# Shaping a minibinder against an SCP2 domain

A phenylalanine on one of the target's helices stands out in this site, amid leucines and polar side chains. The target is an SCP2 domain-containing protein from Archaeoglobi, and the binder is a helical protein of 78 residues.

Target sequence: MVEVIYPKEGLANLLGNLIMQNTRRDIKKAEIARKTRGTVVIEIRDLGFTATVELKGDRIEVRNGKPEELSDCALISANFGVISYLLGNNSTIKSLKFMLSGKLKIKKMLLAKKLSTIMSTR

Starting binder: MSNAEIFIKMFKALKDPVKEYAKEGKESNGDDKKEFKESYGFLTAAFSAVVESFDKEEKKEIFDAAEKIKKELEELLE

Structure prediction before any mutation:
Amino acid sequence: MVEVIYPKEGLANLLGNLIMQNTRRDIKKAEIARKTRGTVVIEIRDLGFTATVELKGDRIEVRNGKPEELSDCALISANFGVISYLLGNNSTIKSLKFMLSGKLKIKKMLLAKKLSTIMSTR
Amino acid sequence: MSNAEIFIKMFKALKDPVKEYAKEGKESNGDDKKEFKESYGFLTAAFSAVVESFDKEEKKEIFDAAEKIKKELEELLE
């Protein structure tokens, strides 16, 4: 069981609910979450929304905004259309196309991919 | 910002790109249509996950925004 903690408002509430449901309904996603340690910042550039997802193994904490120090964080940054597409269709090939065209910025790909898998609606 | 306001903003953010795609039909490719359709699919799935947390007026506003985008997407697919 992965404990998911998130606020009542903001992008972090939506992401926290999604992560909680996915880890409760899909044992593979729960196992990936339990094996993962790190912090991922999600930035939806055109809407001005930012959330931070901190993976601690048996606990995931989601917050609105970004942390003070970003050097150790993974990053997923894009306009909303790209972010929502990838969450609905977790395609590695499409992610590469978005990165090559400049539509998607990712730092620390392995950690970002693990979170993307946990949050995916598929 | 409330969850309802966030969903409304997200659905509305698809409106202008979809309208621009429709206006430029010959110049847009199939990837743009698929991207917007998947974005709409994600939003409807995310909304379904938390629908019970919204009051009646919030649900109405979200459904109205979503229905406008759905109609525009259907027109593009025809």
């Amino acid at each position: 069981m992965v404990e998911v903690i998130y606020p009542k408002e903001g992008l972090a509430n939506l992401l926290g609910n999604l992560i909680m449901q996915n880890t409760r309904r899909d044992i593979k996603k729960a196992e990936i979450a339990r094996k993962t340690r790190g912090t991922v910042v999600i930035e939806i550039r055109d809407l001005g929304f930012t959330a931070t997802v901190e993976l601690k193994g048996d606990r995931i904490e989601v917050r609105n905004g970004k942390p003070e120090e970003l050097s150790d964080c993974a990053l997923i940054s894009a306009n909303f259309g790209v972010i929502s597409y990838l969450l609905g269709n977790n395609s590695t090939i499409k992610s590469l196309k978005f990165m090559l065209s400049g539509k998607l910025k990712i730092k620390k790909m392995l950690l970002a991919k693990k979170l993307s898998t946990i949050m995916s609606t598929r | 910002m409330s969850n309802a306001e966030i969903f409304i903003k997200m659905f509305k953010a698809l409106k202008d790109p979809v309208k621009e795609y429709a206006k430029e039909g010959k110049e847009s490719n199939g990837d743009d249509k698929k991207e917007f359709k998947e974005s709409y699919g994600f939003l409807t799935a995310a909304f379904s996950a938390v629908v019970e947390s919204f009051d009646k007026e919030e649900k109405k506003e979200i459904f109205d925004a979503a229905e406008k985008i759905k109609k525009e997407l259907e027109e593009l697919l025809e």

Every structure and outcome here is a computed prediction, untested by experiment. Replacements are always in the binder, and each variant is compared with the working design, the best so far.

## Histidine in place of Asp31, tyrosine in place of Phe42

Problem: What do these two replacements in helix 2 do?

Solution: Predicted affinity is about the same, and neither is kept. Position 31 loses its marginal contact with target Lys94 and Lys97. Position 42 trades target Leu18, Ser84, Leu87 and Thr121 for Arg122.

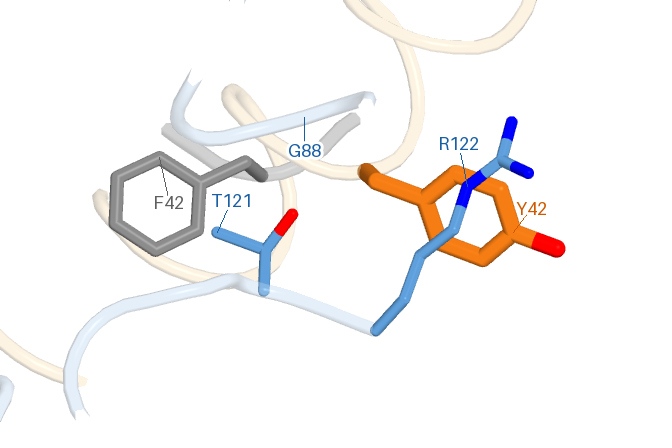
Tyrosine (new, orange) in place of Phe42 (old, gray) near target Gly88, Thr121 and Arg122 (blue), with the old binder laid onto the new pose. Dashes in these pictures mark polar contacts in a single prediction; only those that persist from model to model count as bonds in the text.

## Valine in place of Met10

Problem: How does a shorter, branched side chain fare in helix 1?

Solution: The calculation strongly disfavors it and finds no reliable binding arrangement. Met10, which stays, lies against target Leu14, Phe49 and Phe80; valine probably cannot span this hydrophobic patch.

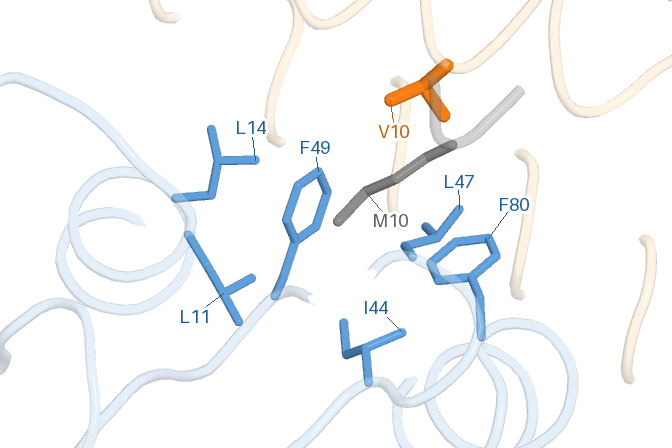
Valine in place of Met10, overlaid on the earlier pose near target Leu14, Phe49 and Phe80.

## Phenylalanine in place of Ala13

Problem: What follows from adding a ring to helix 1?

Solution: Computed binding goes down sharply, leaving the binder's placement uncertain. Alanine stays. Its methyl group meets target Leu47 and Phe80, where a ring may have no room.

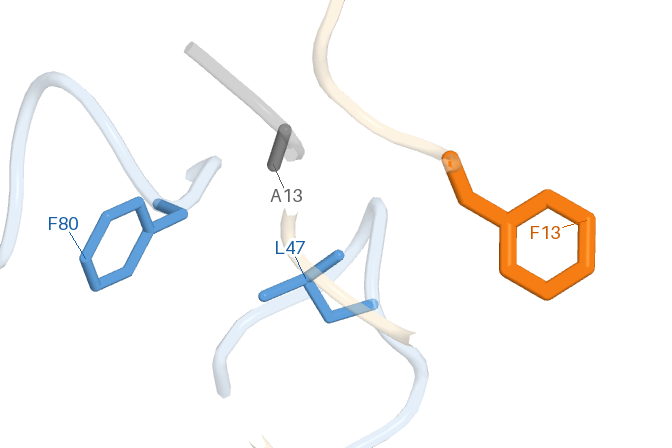
Phenylalanine in place of Ala13, overlaid on the earlier pose near target Leu47 and Phe80.

## Aspartate in place of Glu38, tryptophan in place of Phe42

Problem: How do a shorter acid and a larger ring affect helix 2?

Solution: Predicted affinity is higher, and both enter the working design. Asp38 keeps target Tyr85, adds Gly88 and hydrogen-bonds to Asn89. Trp42 retains phenylalanine's partners, adds target Phe80 and Gly88, and hydrogen-bonds to the Met119 backbone, as its ring NH allows. This variant cannot divide the credit.

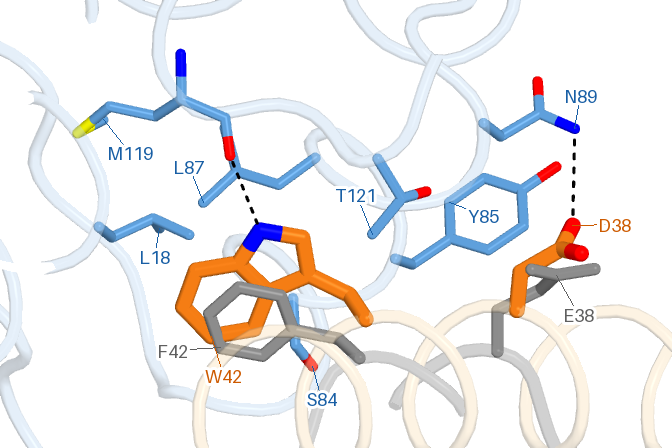
Tryptophan in place of Phe42 and aspartate in place of Glu38, near target Leu18, Tyr85, Asn89 and Met119.

## Glutamine in place of Glu35

Problem: What happens when this helix 2 acid becomes an amide?

Solution: Computed binding goes up, so Gln35 is carried forward. It still rests on target Tyr85 but loses glutamate's salt bridge to Lys94. The contacts do not explain the gain.

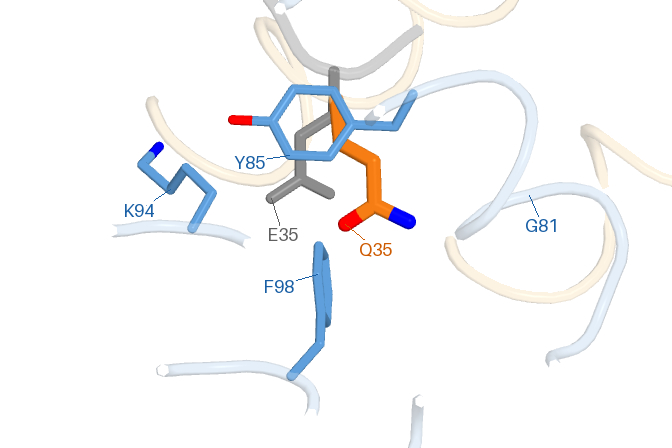
Glutamine in place of Glu35, near target Tyr85, Lys94 and Phe98.

## Tyrosine in place of Ile6, arginine in place of Ala45

Problem: What comes of larger side chains on both helices 1 and 2?

Solution: The pair is disfavored by the calculation and dropped. Tyr6 keeps target Gly10 and Phe49 but loses Leu14. Arg45 hydrogen-bonds to target Thr121, which alanine only grazes. The lost hydrophobic contact may matter, though neither replacement is isolated.

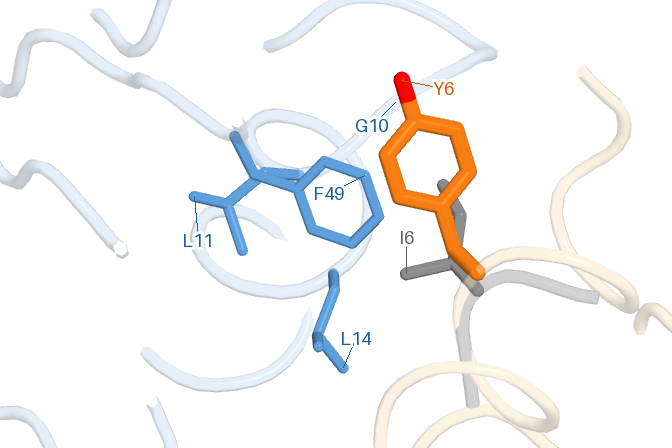
Tyrosine in place of Ile6, near target Gly10, Leu14 and Phe49.

## Lysine in place of Ala45

Problem: What does a positive side chain here do alone?

Solution: Computed binding holds roughly level, and alanine remains. Lysine leans on target Thr121, and the backbone of binder Ala49 gains a hydrogen bond to target Gln21, without evident benefit.

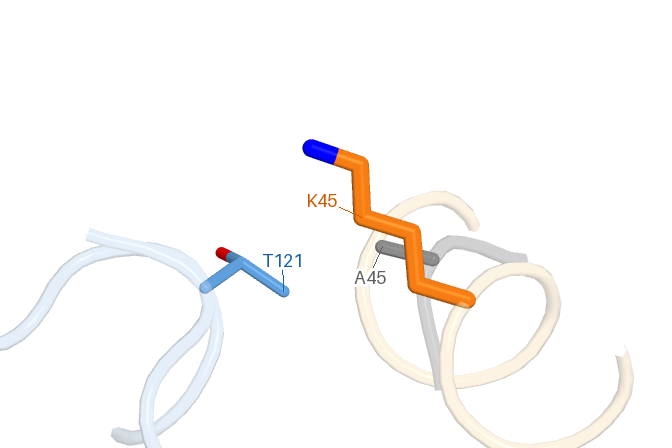
Lysine in place of Ala45, beside target Thr121.

## Threonine in place of Ile6, isoleucine in place of Val50

Problem: How does polarity in helix 1 combine with bulk in helix 2?

Solution: Predicted affinity is lower, so neither is adopted. Thr6 keeps target Phe49 but loses Gly10 and Leu14, while Ile50 touches target Asn17 as valine does. Position 6 is the likelier cause, though unproven.

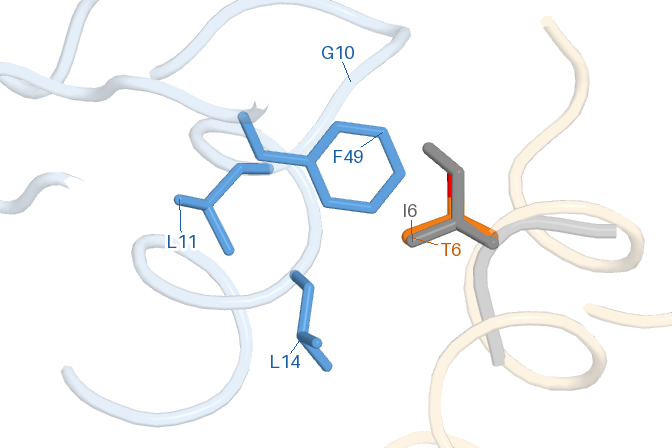
Threonine in place of Ile6, near target Gly10, Leu14 and Phe49.

## Histidine in place of Asn3

Problem: How does a polar ring fare at the start of helix 1?

Solution: It is heavily disfavored by the calculation, and Asn3 stays. Histidine preserves the hydrogen bond to target Asn13 but loses one to the Gly10 backbone, along with the Leu14 contact. The compact amide seems better shaped to reach both hydrogen-bond partners.

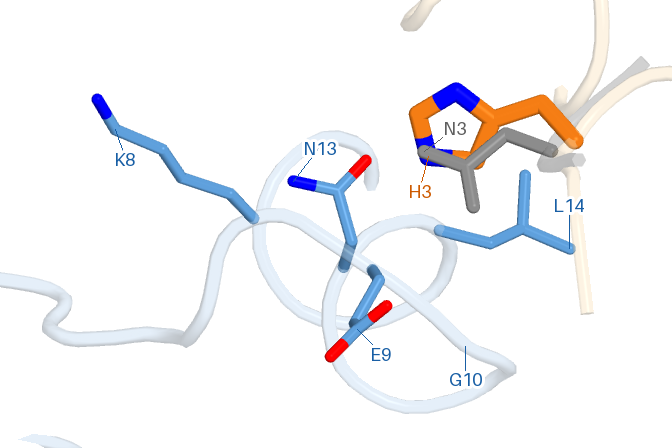
Histidine in place of Asn3, near target Gly10, Asn13 and Leu14.

## Phenylalanine in place of Trp42

Problem: What happens when position 42 alone reverts?

Solution: Computed binding goes down, and tryptophan is retained. Phenylalanine keeps target Leu18, Ser84, Leu87 and Thr121 but loses Phe80, Ser120 and the hydrogen bond to the Met119 backbone. This isolates a contribution from tryptophan, plausibly through its breadth and its NH.

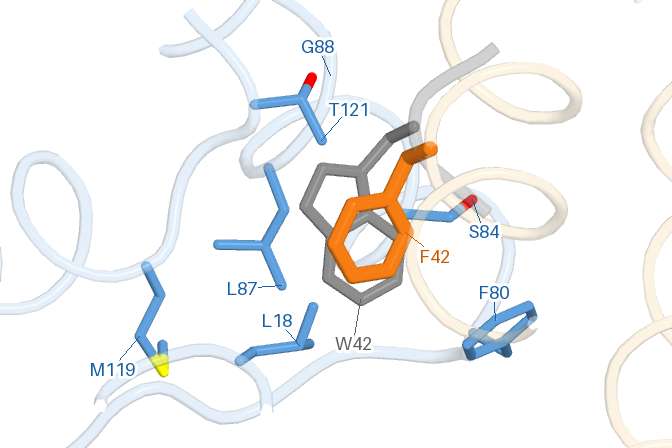
Phenylalanine in place of Trp42, near target Leu18, Phe80, Leu87 and Met119.

## Methionine in place of Pro17

Problem: What is the effect of removing the proline from helix 1?

Solution: The variant has lower predicted affinity and is set aside. Methionine reaches target Gly81, whereas proline has no lasting contact. That does not explain the loss; proline may help set the helix's shape.

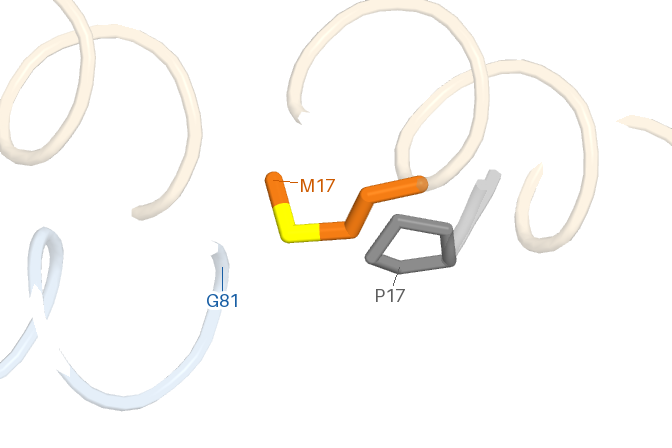
Methionine in place of Pro17, beside target Gly81.

## Lysine in place of Trp42

Problem: How does a flexible, charged chain compare with the ring?

Solution: Predicted affinity is far lower, and no dependable complex emerges. Tryptophan stays. Lysine would probably bring its charge against target Leu18, Phe80 and Leu87 while covering less of their hydrophobic surface.

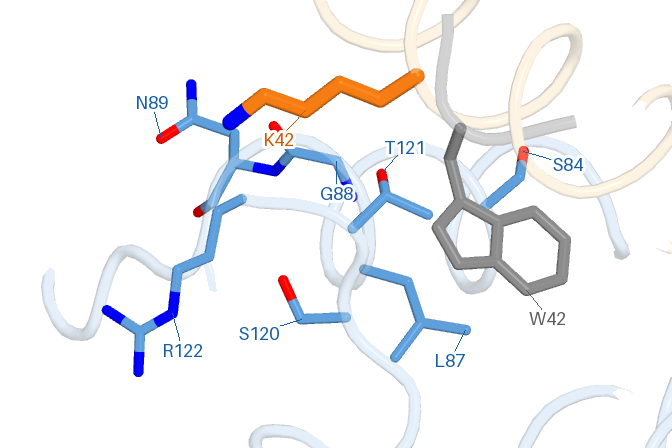
Lysine in place of Trp42, overlaid on the earlier pose near target Ser84, Leu87 and Thr121.

## Serine in place of Ala49

Problem: What does one added hydroxyl do in helix 2?

Solution: The calculation disfavors it, so alanine remains. Serine keeps target Gln21 but loses Leu18, which presumably suits a nonpolar methyl group better.

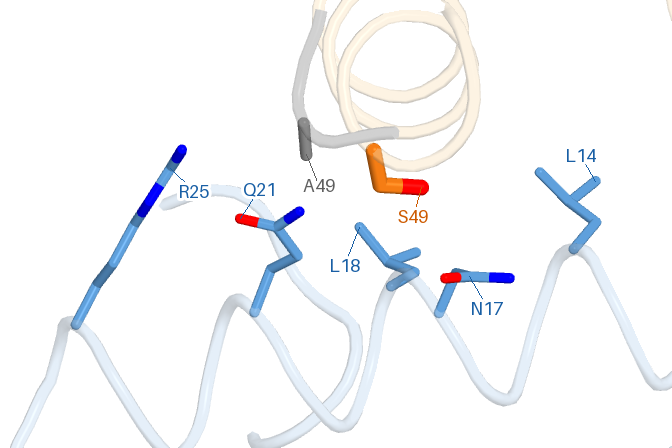
Serine in place of Ala49, near target Leu18 and Gln21.

## Tyrosine in place of Ile69

Problem: How does the design respond to an aromatic replacement in helix 3?

Solution: Computed binding goes down, and isoleucine stays. Neither residue contacts the target consistently, but binder Leu43 loses target Phe80. The effect may travel through the binder's own packing.

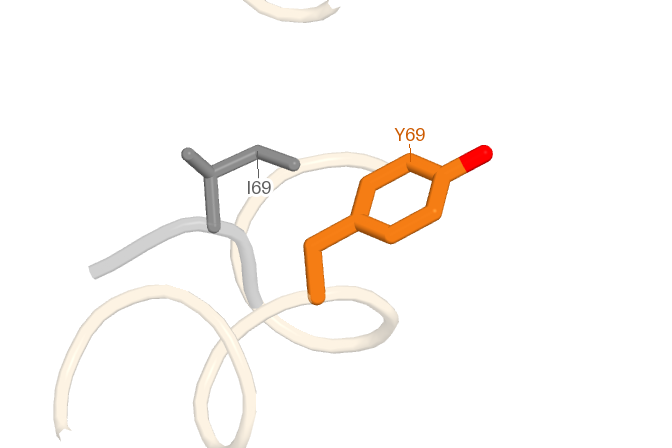
Tyrosine in place of Ile69, with the old binder laid onto the new pose.

## Glutamate in place of Asn3

Problem: What if helix 1 begins with a longer, acidic residue?

Solution: Predicted affinity is much lower, and Asn3 is kept. Glutamate holds the hydrogen bond to the target's Gly10 backbone and touches Glu9, a like charge, but loses Asn13 and Leu14. Histidine and glutamate each preserve a different hydrogen bond, suggesting that the combination matters.

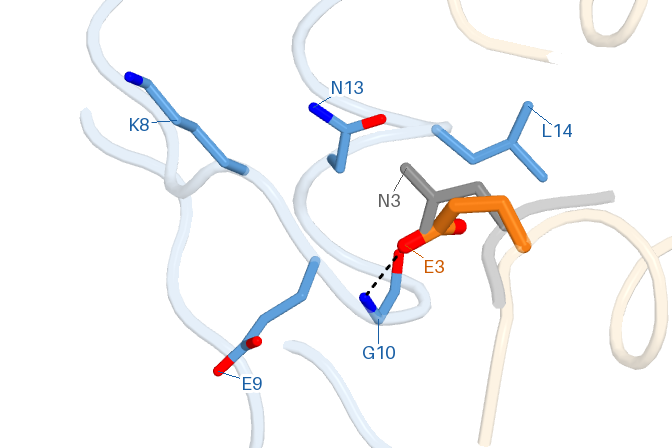
Glutamate in place of Asn3, near target Glu9, Gly10 and Asn13.

## Asparagine in place of Val50

Problem: How does an amide fare late in helix 2?

Solution: It is favored by the calculation and joins the working design. Valine only rests against target Asn17. Asparagine touches both Leu14 and Asn17 and hydrogen-bonds to each, to Leu14 through its backbone. It probably satisfies polar groups that valine cannot.

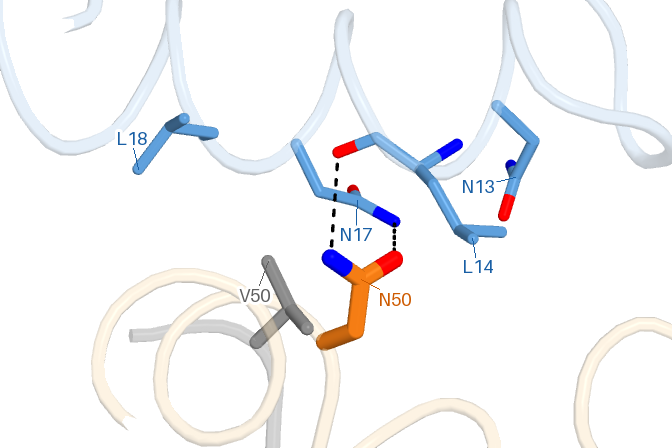
Asparagine in place of Val50, near target Leu14 and Asn17.

## Alanine in place of Glu78

Problem: What does trimming the binder's C-terminal side chain do?

Solution: Predicted affinity is essentially unchanged, and glutamate stays. Neither residue has a stable target partner. A new salt bridge from binder Asp38 to target Arg122 brings no clear advantage.

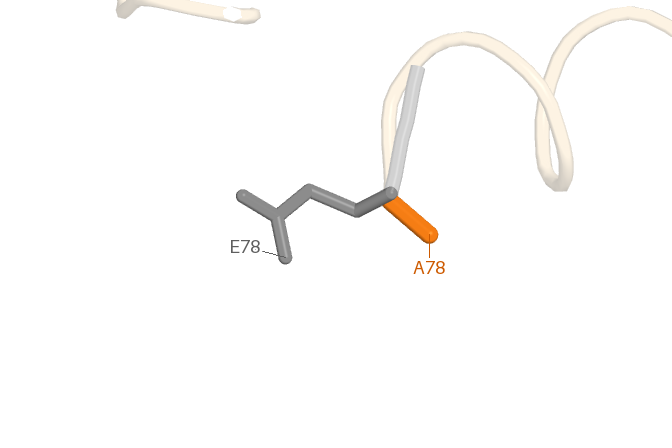
Alanine in place of Glu78, with no target residue close enough to draw.

## Methionine in place of Trp42

Problem: How does a flexible hydrophobic chain compare with tryptophan?

Solution: Computed binding goes down steeply, so Trp42 remains. Of its target partners, methionine keeps only Thr121. Hydrophobicity alone appears insufficient here.

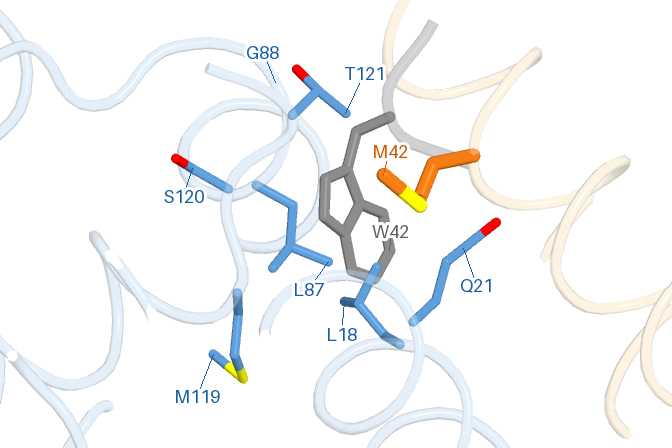
Methionine in place of Trp42, near target Leu18, Leu87, Met119 and Thr121.

## Lysine in place of Ala45, alongside Asn50

Problem: What does this lysine do in the current working design?

Solution: The calculation shows no clear preference, and alanine stays. Lysine again meets target Thr121, while binder Trp42 loses that contact and binder Asn3 loses target Leu14.

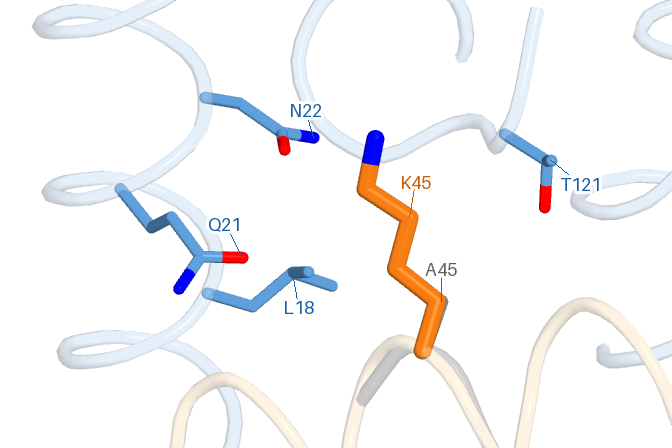
Lysine in place of Ala45, near target Leu18, Gln21, Asn22 and Thr121.

## The resulting design

The best design overall carries Gln35, Asp38, Trp42 and Asn50. Its predicted affinity is far higher than the starting binder's, and its interface is modelled with confidence.

Final binder: MSNAEIFIKMFKALKDPVKEYAKEGKESNGDDKKQFKDSYGWLTAAFSANVESFDKEEKKEIFDAAEKIKKELEELLE

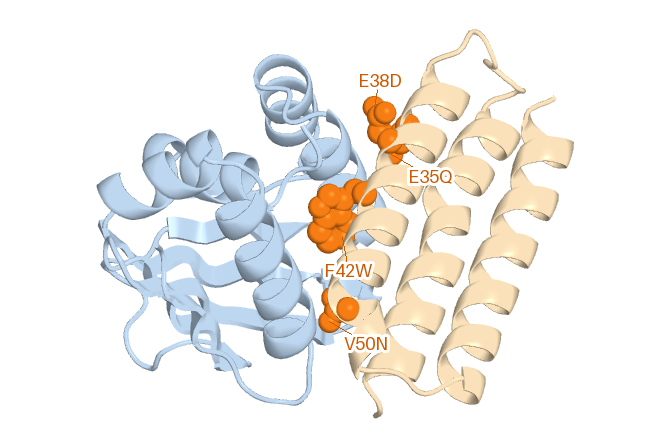
The whole complex, with the target pale blue, the binder pale orange and side chains that differ from the start as orange spheres.

## What this target wants

On binder helix 2, the predictions favor tryptophan at 42, covering target Leu18, Phe80 and Leu87 while hydrogen-bonding to the Met119 backbone. They also favor asparagine at 50 against target Leu14 and Asn17, neutral glutamine at 35 beside target Tyr85, and small, nonpolar alanine at 49. Binder Asp38 hydrogen-bonds to target Asn89, though its separate value is unknown.

On helix 1, they favor a compact amide at 3, a long hydrophobic chain at 10, a small residue at 13 and probably isoleucine at 6, together spanning the target from Gly10 and Asn13 to Phe49 and Phe80.

The calculations argue against smaller or flexible side chains at 42, histidine or glutamate at 3, shortening at 10, bulk at 13 and a hydroxyl at 49. Binder Pro17 and Ile69 seem worth keeping despite lacking steady target contacts, while lysine at 45 adds contact without raising predicted affinity.